User: The target is the CinA C-terminal domain-containing protein from Mycoplasmatota.

Target sequence: MTNYSKDVFLQLLKYNYTIAFAESMTGGALASNLVLNPGASDVIGYSVVTYSDQVKIKHLNINPMLIDIHGVVSNVIAMEMAKSVRQIAESNIGVGITGNAGPTATGNAQVGEVWVAVDYLGEVYSYHLQLKQLSREEVIEQTVKVVYSMLNQLLKK

Starting binder: MKITPDLNEEQKIKLREKLIEKGIDPDSLISSKNTDEDIDKAMNAMIAMFEVNPGLVPTLEIE

The predicted pose of the binder on its target:
Amino acid sequence: MTNYSKDVFLQLLKYNYTIAFAESMTGGALASNLVLNPGASDVIGYSVVTYSDQVKIKHLNINPMLIDIHGVVSNVIAMEMAKSVRQIAESNIGVGITGNAGPTATGNAQVGEVWVAVDYLGEVYSYHLQLKQLSREEVIEQTVKVVYSMLNQLLKK
Amino acid sequence: MKITPDLNEEQKIKLREKLIEKGIDPDSLISSKNTDEDIDKAMNAMIAMFEVNPGLVPTLEIE
């Protein structure tokens, strides 16, 4: 796998920051990418793959009513995942990812629809990705690339 | 790639100013290619959009 996290890793070390990921669709690929860097244990400790609604409710303390109202693939849930994982990990940064990698559309989520939230020192940035004409594997990889680009830009200023 | 912000005219003016301060050509936010540099510029633009409107949730479209 391509290492998209090298610059983010170096910046996290520079600031003595830690990061935690609450992943769904990406299945651990965000955390796995950061671990490619020797010494990653200095910047990442706790992360979680909350691949079902019940796991998000139980382990991230996400209000099930928010899932019912907004759907699990939504801005609200991505933001809740980011905030919760940051608190659990006691990290400087928390990242929440929910989306549909395909190959089929589900409920209120289209293939390649991804919601990303980054809780950066308590300030939550969120955005919507529409990754079109990509395979399941390509949606996951492109998401990892974009998230690390966002993290890198946040860490620079 | 394409970014879809939801900004009023005053916010668009502030966004343009912030992009210029970051050394980003405001007219370069639409690209027919998805290079690493293009993605980095898009992420900087999205951060600038948040600074102009903290409640904004922009869409990044990549093909």

Model: All structures and binding outcomes here come from computer predictions, not measurements.

User: The first trial gives the binder glutamate in place of Asp40, leucine in place of Ile47 and aspartate in place of Glu61. On the target, Asp40 hydrogen-bonds to Ser149, Ile47 touches Met150, Gln153 and Leu154, and Glu61 touches Gln130 and salt-bridges to Lys132. What happens?

Model: The variant ranks about level with the start, which remains the template for further substitutions. Glu40 reaches target Gln153 and Lys156 instead, Leu47 adds Lys157, and Asp61 keeps the salt bridge. Similar chemistry seems to preserve the fit.

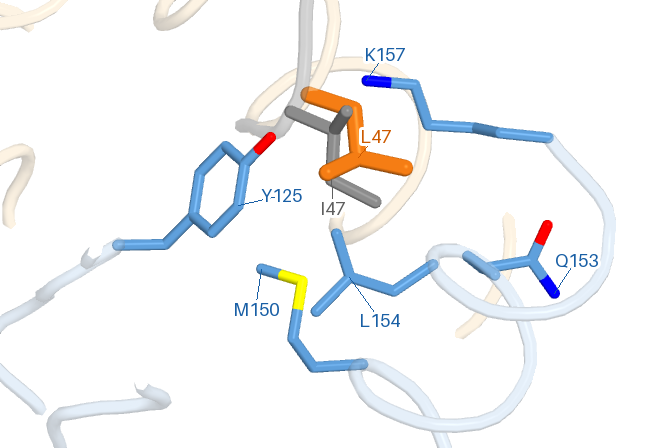
Leucine in place of Ile47 near target Met150, Gln153 and Leu154, with the old side chain gray, the new orange and target residues blue. Here and below, any dashes link polar atoms that lie close in one sampled model; some don't hold up in repeat predictions, and the text doesn't count them.

User: What about serine in place of Asp38, which has no lasting target contact?

Model: It ranks lower, and the complex cannot be modelled reliably. The contacts offer no explanation.

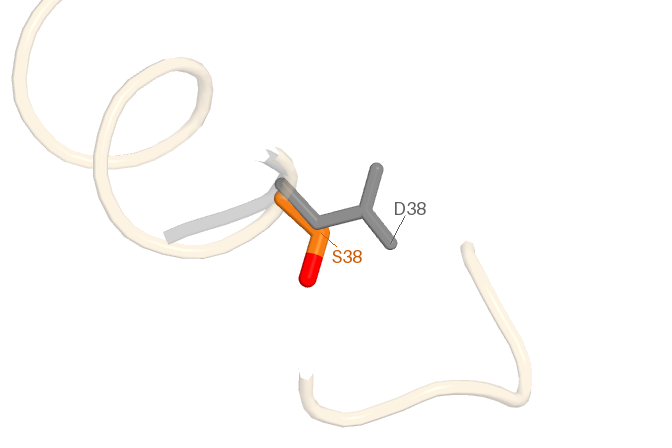
Serine in place of Asp38, with no target residue close enough to draw.

User: Next come valine in place of Ile39, glutamate in place of Met43 and histidine in place of Ile47. Ile39 touches target Lys145, while Met43 lies against Val146, Ser149, Met150 and Gln153, beside Ile47's patch.

Model: This is expected to be a much weaker binder, with no dependable placement. Polar groups may suit this largely hydrophobic helix face poorly, though no substitution is isolated.

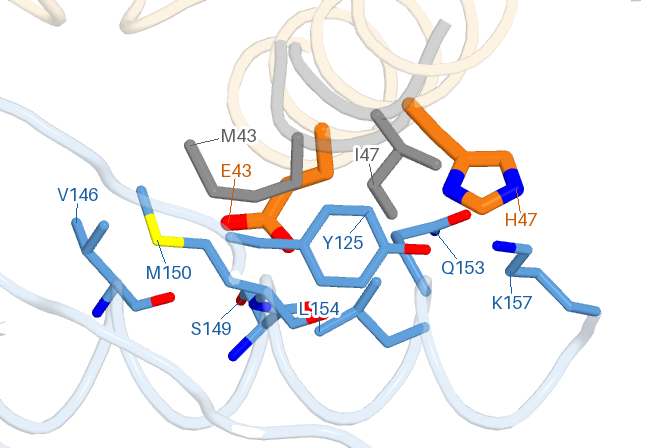
Glutamate in place of Met43 and histidine in place of Ile47, near target Val146, Met150 and Leu154.

User: And aspartate in place of Met43 alone, at that same patch?

Model: It is computed to be unfavorable, and the binder's position is uncertain. A short, charged side chain probably cannot cover target Val146 and Met150 as methionine does.

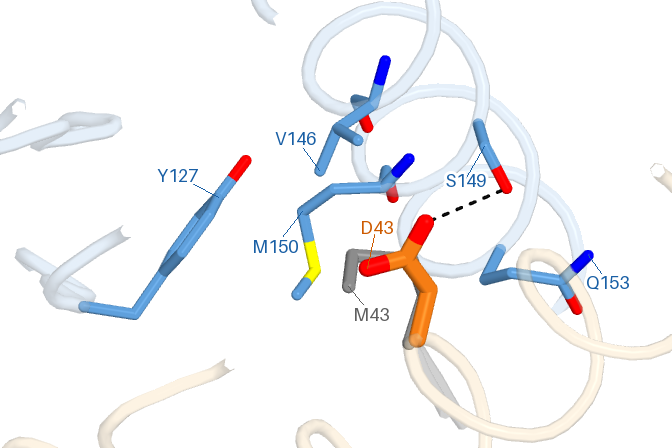
Aspartate in place of Met43, near target Val146, Ser149 and Met150.

User: How does proline in place of Thr59 fare? The threonine rests against target His128 and hydrogen-bonds to it.

Model: The design ranks lower, without a reliable complex. Proline lacks the hydroxyl and restricts the backbone, which may disturb the binder strand's pairing with the target.

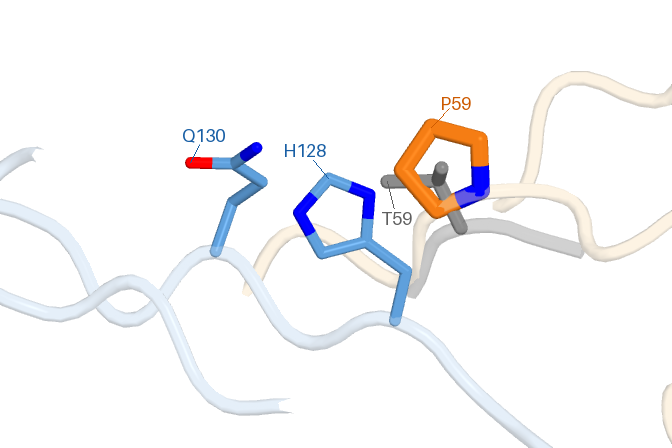
Proline in place of Thr59, near target His128 and Gln130.

User: Consider glutamate in place of Asp40, glycine in place of Ile47 and leucine in place of Ile62. The first two meet the target helix; Ile62 touches target Leu131 and makes backbone hydrogen bonds to Gln130 and Lys132.

Model: The ranking is essentially unchanged. Glu40 salt-bridges to target Lys156, Gly47 only grazes Gln153, and Leu62 keeps its predecessor's contacts. Binder Phe50 gains Tyr127, while Met43 loses Val146 and Asn44 loses Gln153. Ile47's bulk appears dispensable in this combination.

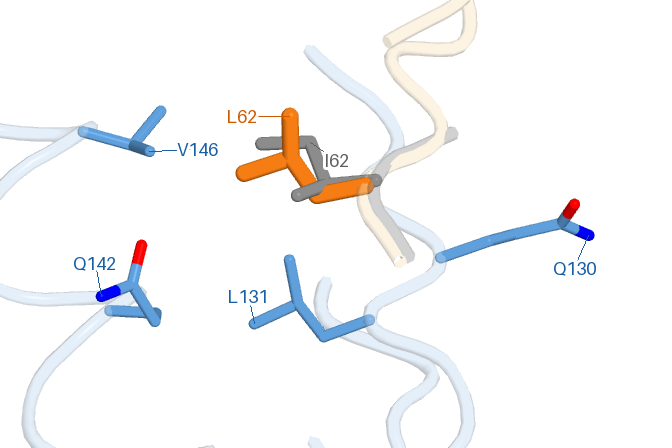
Leucine in place of Ile62, near target Gln130 and Leu131.

User: Now take glutamate in place of Met43, leucine in place of Phe50 and phenylalanine in place of Leu60. Met43 covers the helix patch, Phe50 touches target Glu123, Val124 and Tyr125, and Leu60 touches Leu129 while its backbone pairs with His128 and Gln130.

Model: The set is computed to be strongly unfavorable, leaving no trustworthy model. An acid at 43 is again suspect, but the other substitutions may contribute.

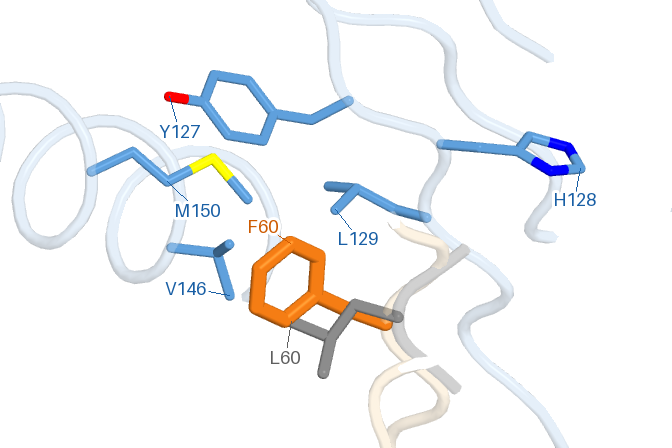
Phenylalanine in place of Leu60, near target Leu129, Val146 and Met150.

User: What of isoleucine in place of Phe50, phenylalanine in place of Leu56 and glutamine in place of Ile62? Phe50 and Ile62 sit along the target strand, and Leu56 just brushes its Ser126.

Model: The result is computed to be neutral. Ile50 retains only target Tyr125, Phe56 remains peripheral, and Gln62 keeps the strand contacts while hydrogen-bonding to Gln142. New contacts, including binder Glu51's hydrogen bond to Tyr125, may offset the losses.

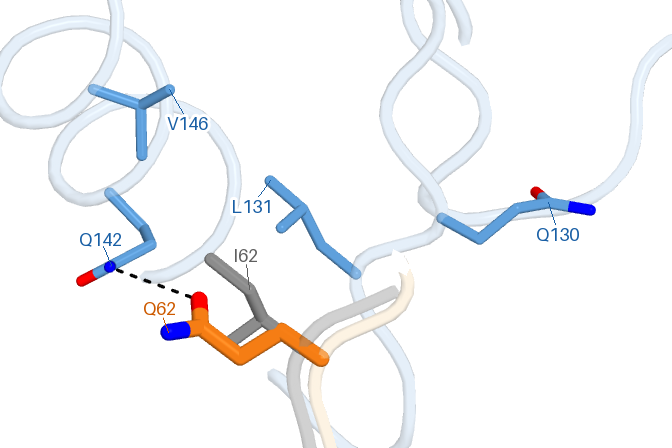
Glutamine in place of Ile62, near target Leu131 and Gln142.

User: Another trial has tyrosine in place of Ile39, phenylalanine in place of Met43 and isoleucine in place of Phe50. The originals touch target Lys145, the Val146–Met150 patch and the Tyr125 region, respectively.

Model: A weaker binder is expected, and its placement is unresolved. Two new rings might crowd the target helix.

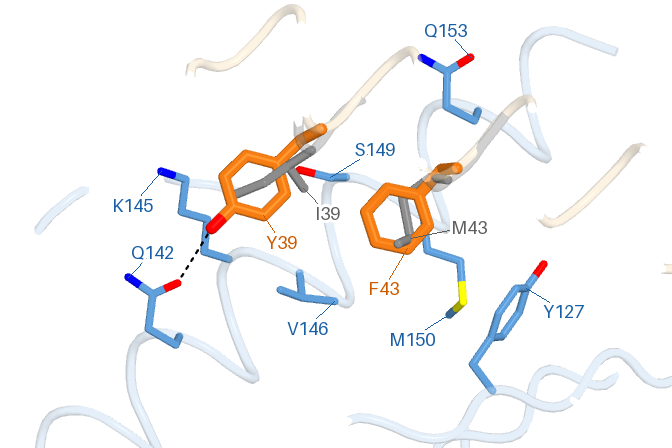
Phenylalanine in place of Met43 and tyrosine in place of Ile39, near target Lys145, Val146 and Met150.

User: And just tyrosine in place of Met43, against that patch?

Model: That ranks lower, with no reliable structure. Since aspartate also fares poorly, the site probably favors methionine's combination of hydrophobicity and flexibility.

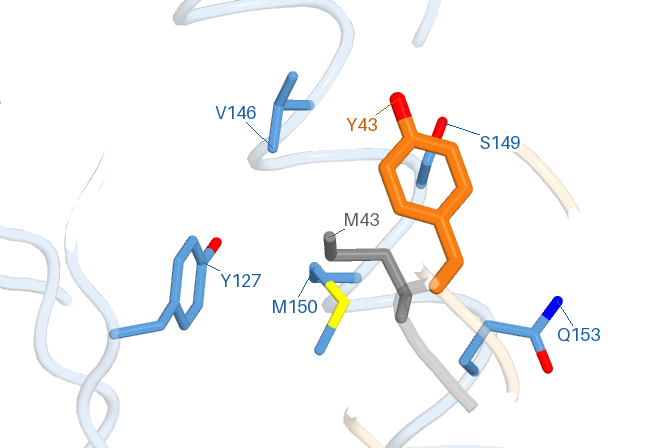
Tyrosine in place of Met43, near target Tyr127, Val146 and Met150.

User: What does asparagine in place of Asp40, the partner of target Ser149, do?

Model: It ranks about the same. Asn40 keeps the hydrogen bond, suggesting that the charge is unnecessary.

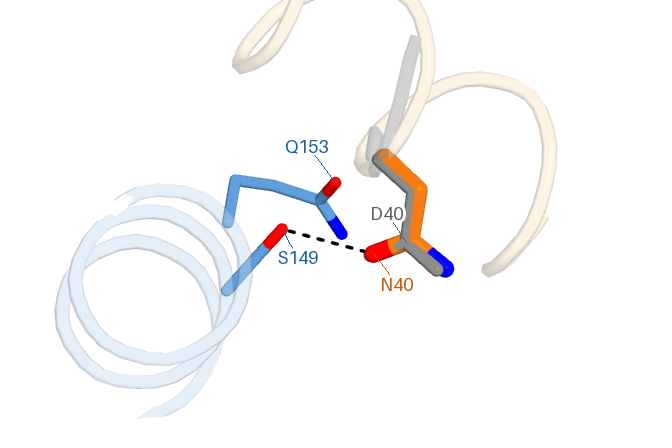
Asparagine in place of Asp40, near target Ser149 and Gln153.

User: Next are tyrosine in place of Val57, serine in place of Glu61 and glutamine in place of Ile62. Val57 touches target Asn75, Trp115 and Tyr127; the others meet the Gln130–Lys132 stretch.

Model: The variant ranks far lower and cannot be placed confidently. Gln62 is tolerated in an earlier combination, so crowding at 57 or losing the Lys132 salt bridge seems likelier to matter.

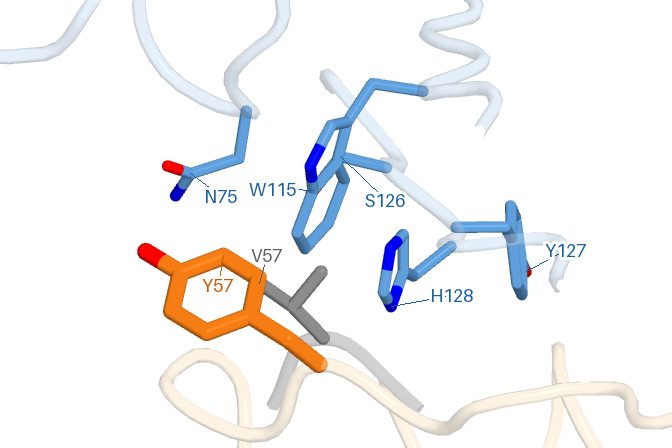
Tyrosine in place of Val57, near target Asn75, Trp115 and Tyr127.

User: How about valine in place of Leu56, the loop residue skimming target Ser126?

Model: It is expected to be a much stronger binder and becomes the template. Val56 still hardly meets the target, but binder Phe50 gains Met150 and Leu60 gains Val146, while Asn44 loses its hydrogen bond to Gln153. The effect seems indirect, perhaps through a better-seated loop.

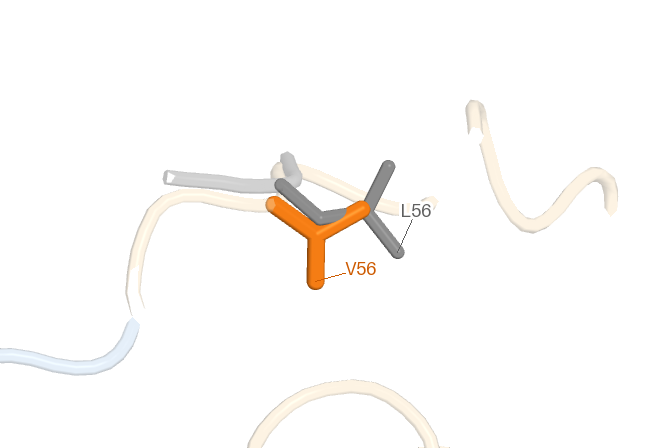
Valine in place of Leu56, with no target residue close enough to draw.

User: Then come tyrosine in place of Asp40, serine in place of Leu60 and histidine in place of Ile62. Asp40 bonds to target Ser149; the strand-pairing Leu60 touches Leu129 and Val146, and Ile62 touches Leu131.

Model: Together they are computed to be strongly unfavorable, with no dependable complex. Losing hydrophobic cover along the strand is one plausible cause.

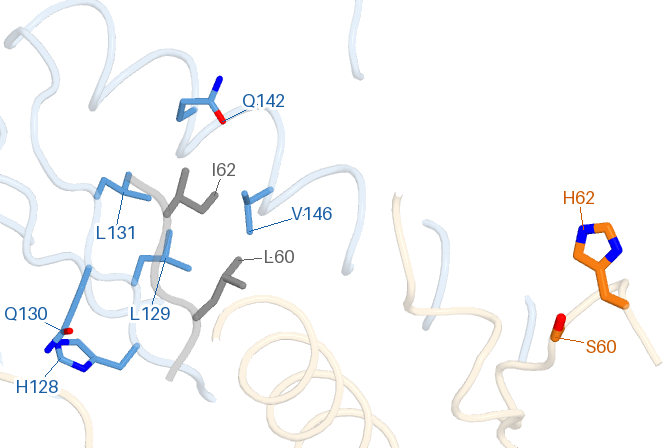
Histidine in place of Ile62 and serine in place of Leu60, overlaid on the earlier design's pose near target Leu129, Leu131 and Val146.

User: What about valine in place of Phe50, asparagine in place of Val57 and glutamine in place of Thr59? Phe50 now touches target Tyr125, Ser126 and Met150, Val57 meets Asn75, Trp115 and Tyr127, and Thr59 bonds to His128 and touches Gln130.

Model: This ranks far lower. Val50 touches target Tyr125 and Tyr127, Asn57 touches Trp115 and hydrogen-bonds to Ser126, and Gln59 keeps His128 but loses Gln130. Binder Met46 loses Met150 and Leu60 loses Val146, so looser hydrophobic packing may be responsible.

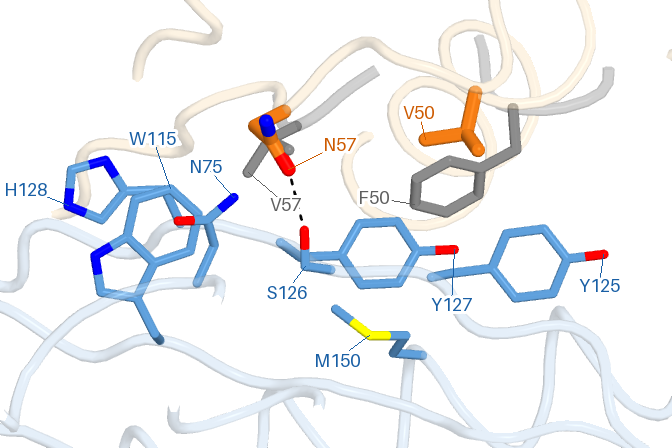
Asparagine in place of Val57 and valine in place of Phe50, near target Trp115, Tyr125 and Ser126.

User: Now consider proline in place of Lys33, serine in place of Asp38 and alanine in place of Asn44. Only Asn44 steadily touches the target, at Gln153.

Model: The combination is computed to be favorable, and all three enter the template. Pro33 and Ser38 make no stable target contact, and Ala44 only brushes Gln153. The contacts do not explain the gain, though proline might stiffen the loop and alanine favor the helix. Ser38 alone ranks lower in the starting design, so context seems to matter.

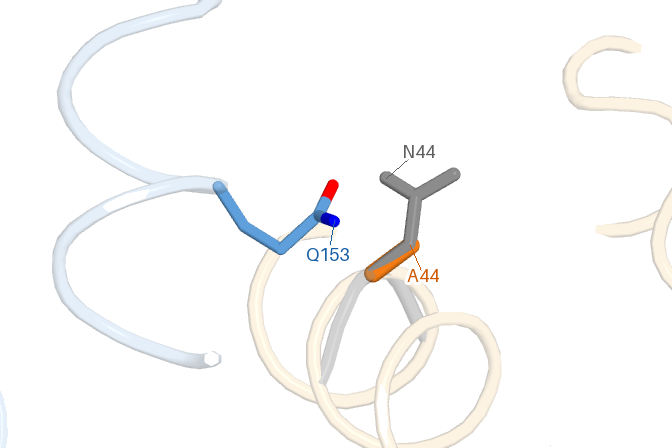
Alanine in place of Asn44, near target Gln153.

User: And tryptophan in place of Glu63, the terminal residue against target Lys132?

Model: Little change is predicted, so the template stays. Trp63 scarcely reaches Lys132, suggesting that this contact contributes little.

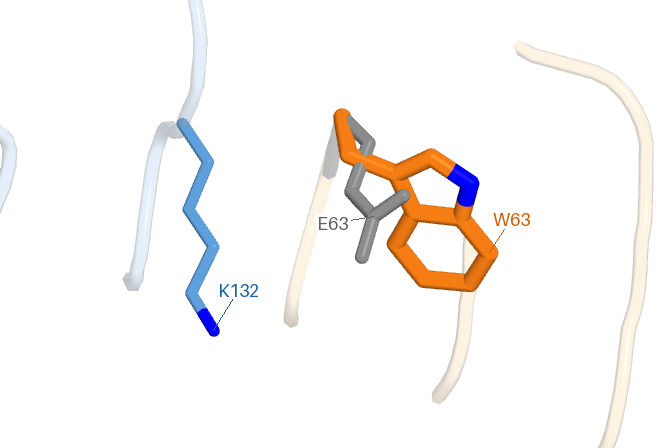
Tryptophan in place of Glu63, near target Lys132.

User: What happens with leucine in place of Ala44, alanine in place of Met46 and asparagine in place of Val57? Ala44 grazes target Gln153, Met46 touches Tyr127 and Met150, and Val57 meets Asn75, Trp115 and Tyr127.

Model: The design ranks higher and becomes the template. Leu44 stays marginal, Ala46 keeps target Tyr127, and Asn57 touches Trp115 and hydrogen-bonds to Ser126. Binder Phe50 gains Tyr127 and Ile47 gains Lys157, while positions 46, 47 and 50 all lose Met150. The smaller Ala46 may let the helix resettle. Asn57 forms the same bond in an earlier, much lower-ranked variant, so that bond alone cannot be credited.

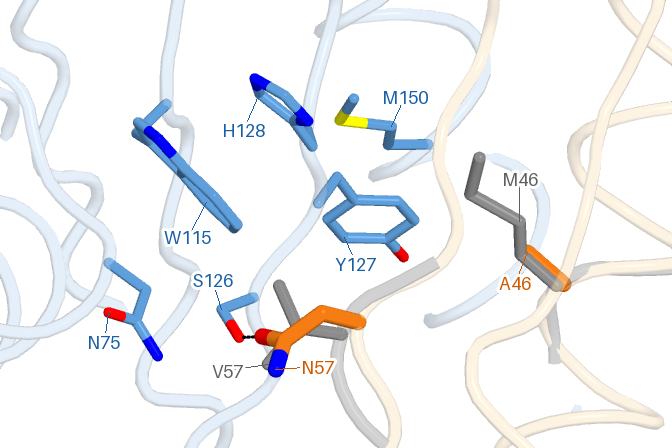
Asparagine in place of Val57 and alanine in place of Met46, near target Trp115, Ser126 and Tyr127.

User: Take isoleucine in place of Phe50, isoleucine in place of Pro58 and methionine in place of Thr59. Phe50 touches target Tyr125 and Tyr127, Pro58 and Thr59 both hydrogen-bond to His128, and Thr59 also touches Gln130.

Model: A much weaker binder is expected. Ile50 loses target Tyr127, Ile58 touches it and keeps the backbone bond, and Met59 loses both the His128 hydrogen bond and Gln130. Binder Ala46 also leaves Tyr127. Weaker anchoring along the target strand could explain the drop.

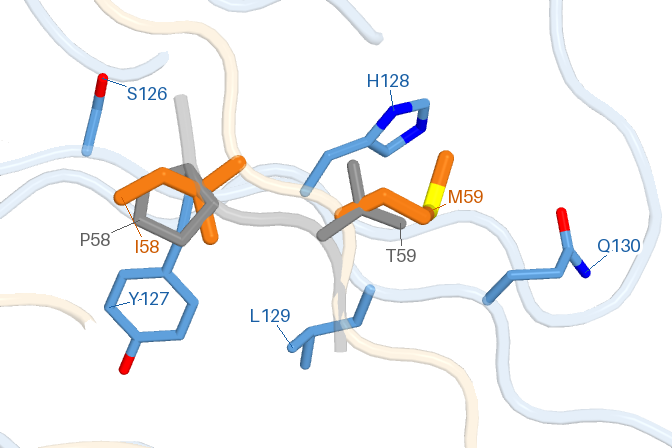
Isoleucine in place of Pro58 and methionine in place of Thr59, near target Tyr127, His128 and Gln130.

User: Which design is best overall?

Model: The current template, carrying Pro33, Ser38, Leu44, Ala46, Val56 and Asn57. It ranks far higher than the start, with a confidently predicted interface.

Final binder: MKITPDLNEEQKIKLREKLIEKGIDPDSLISSPNTDESIDKAMLAAIAMFEVNPGVNPTLEIE

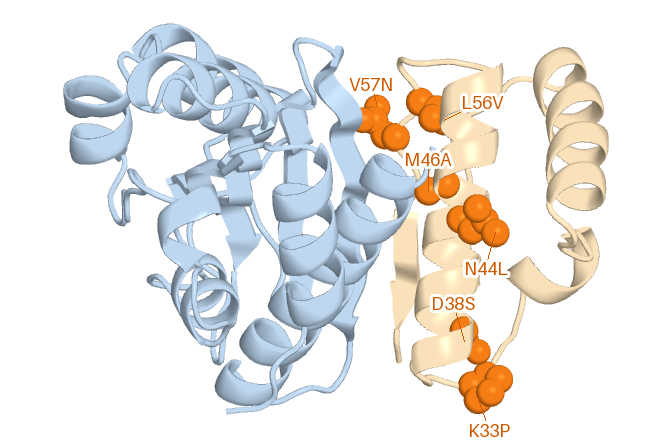
The whole final complex, with the target pale blue, the binder pale orange and side chains that differ from the start as orange spheres.

User: What does this target want from a binder?

Model: The predictions favor a helix and a strand working together. On the binder helix, flexible, hydrophobic Met43 covers target Tyr127, Val146 and Met150, flanked by hydrophobic Ile39 and Ile47. Asp36 pairs with target Lys145, and aspartate or asparagine at 40 bonds to Ser149. Phe50 meets target Tyr125 and Tyr127, though isoleucine is tolerated in one combination.

Binder residues 58, 60 and 62 pair by their backbones with target His128, Gln130 and Lys132. The favored side chains here are threonine at 59 for His128, leucine at 60 for Leu129 and Val146, and an acid at 61 for Lys132. Positions 47, 62 and 63 appear more forgiving. Valine at 56 gives the clearest isolated gain despite minimal contact, while Ala46 and Asn57 are supported only in combination.

The predictions argue against acidic or aromatic residues at 43 and proline at 59. Less certainly, because they come with other substitutions, they disfavor tyrosine at 57 and replacing Leu60.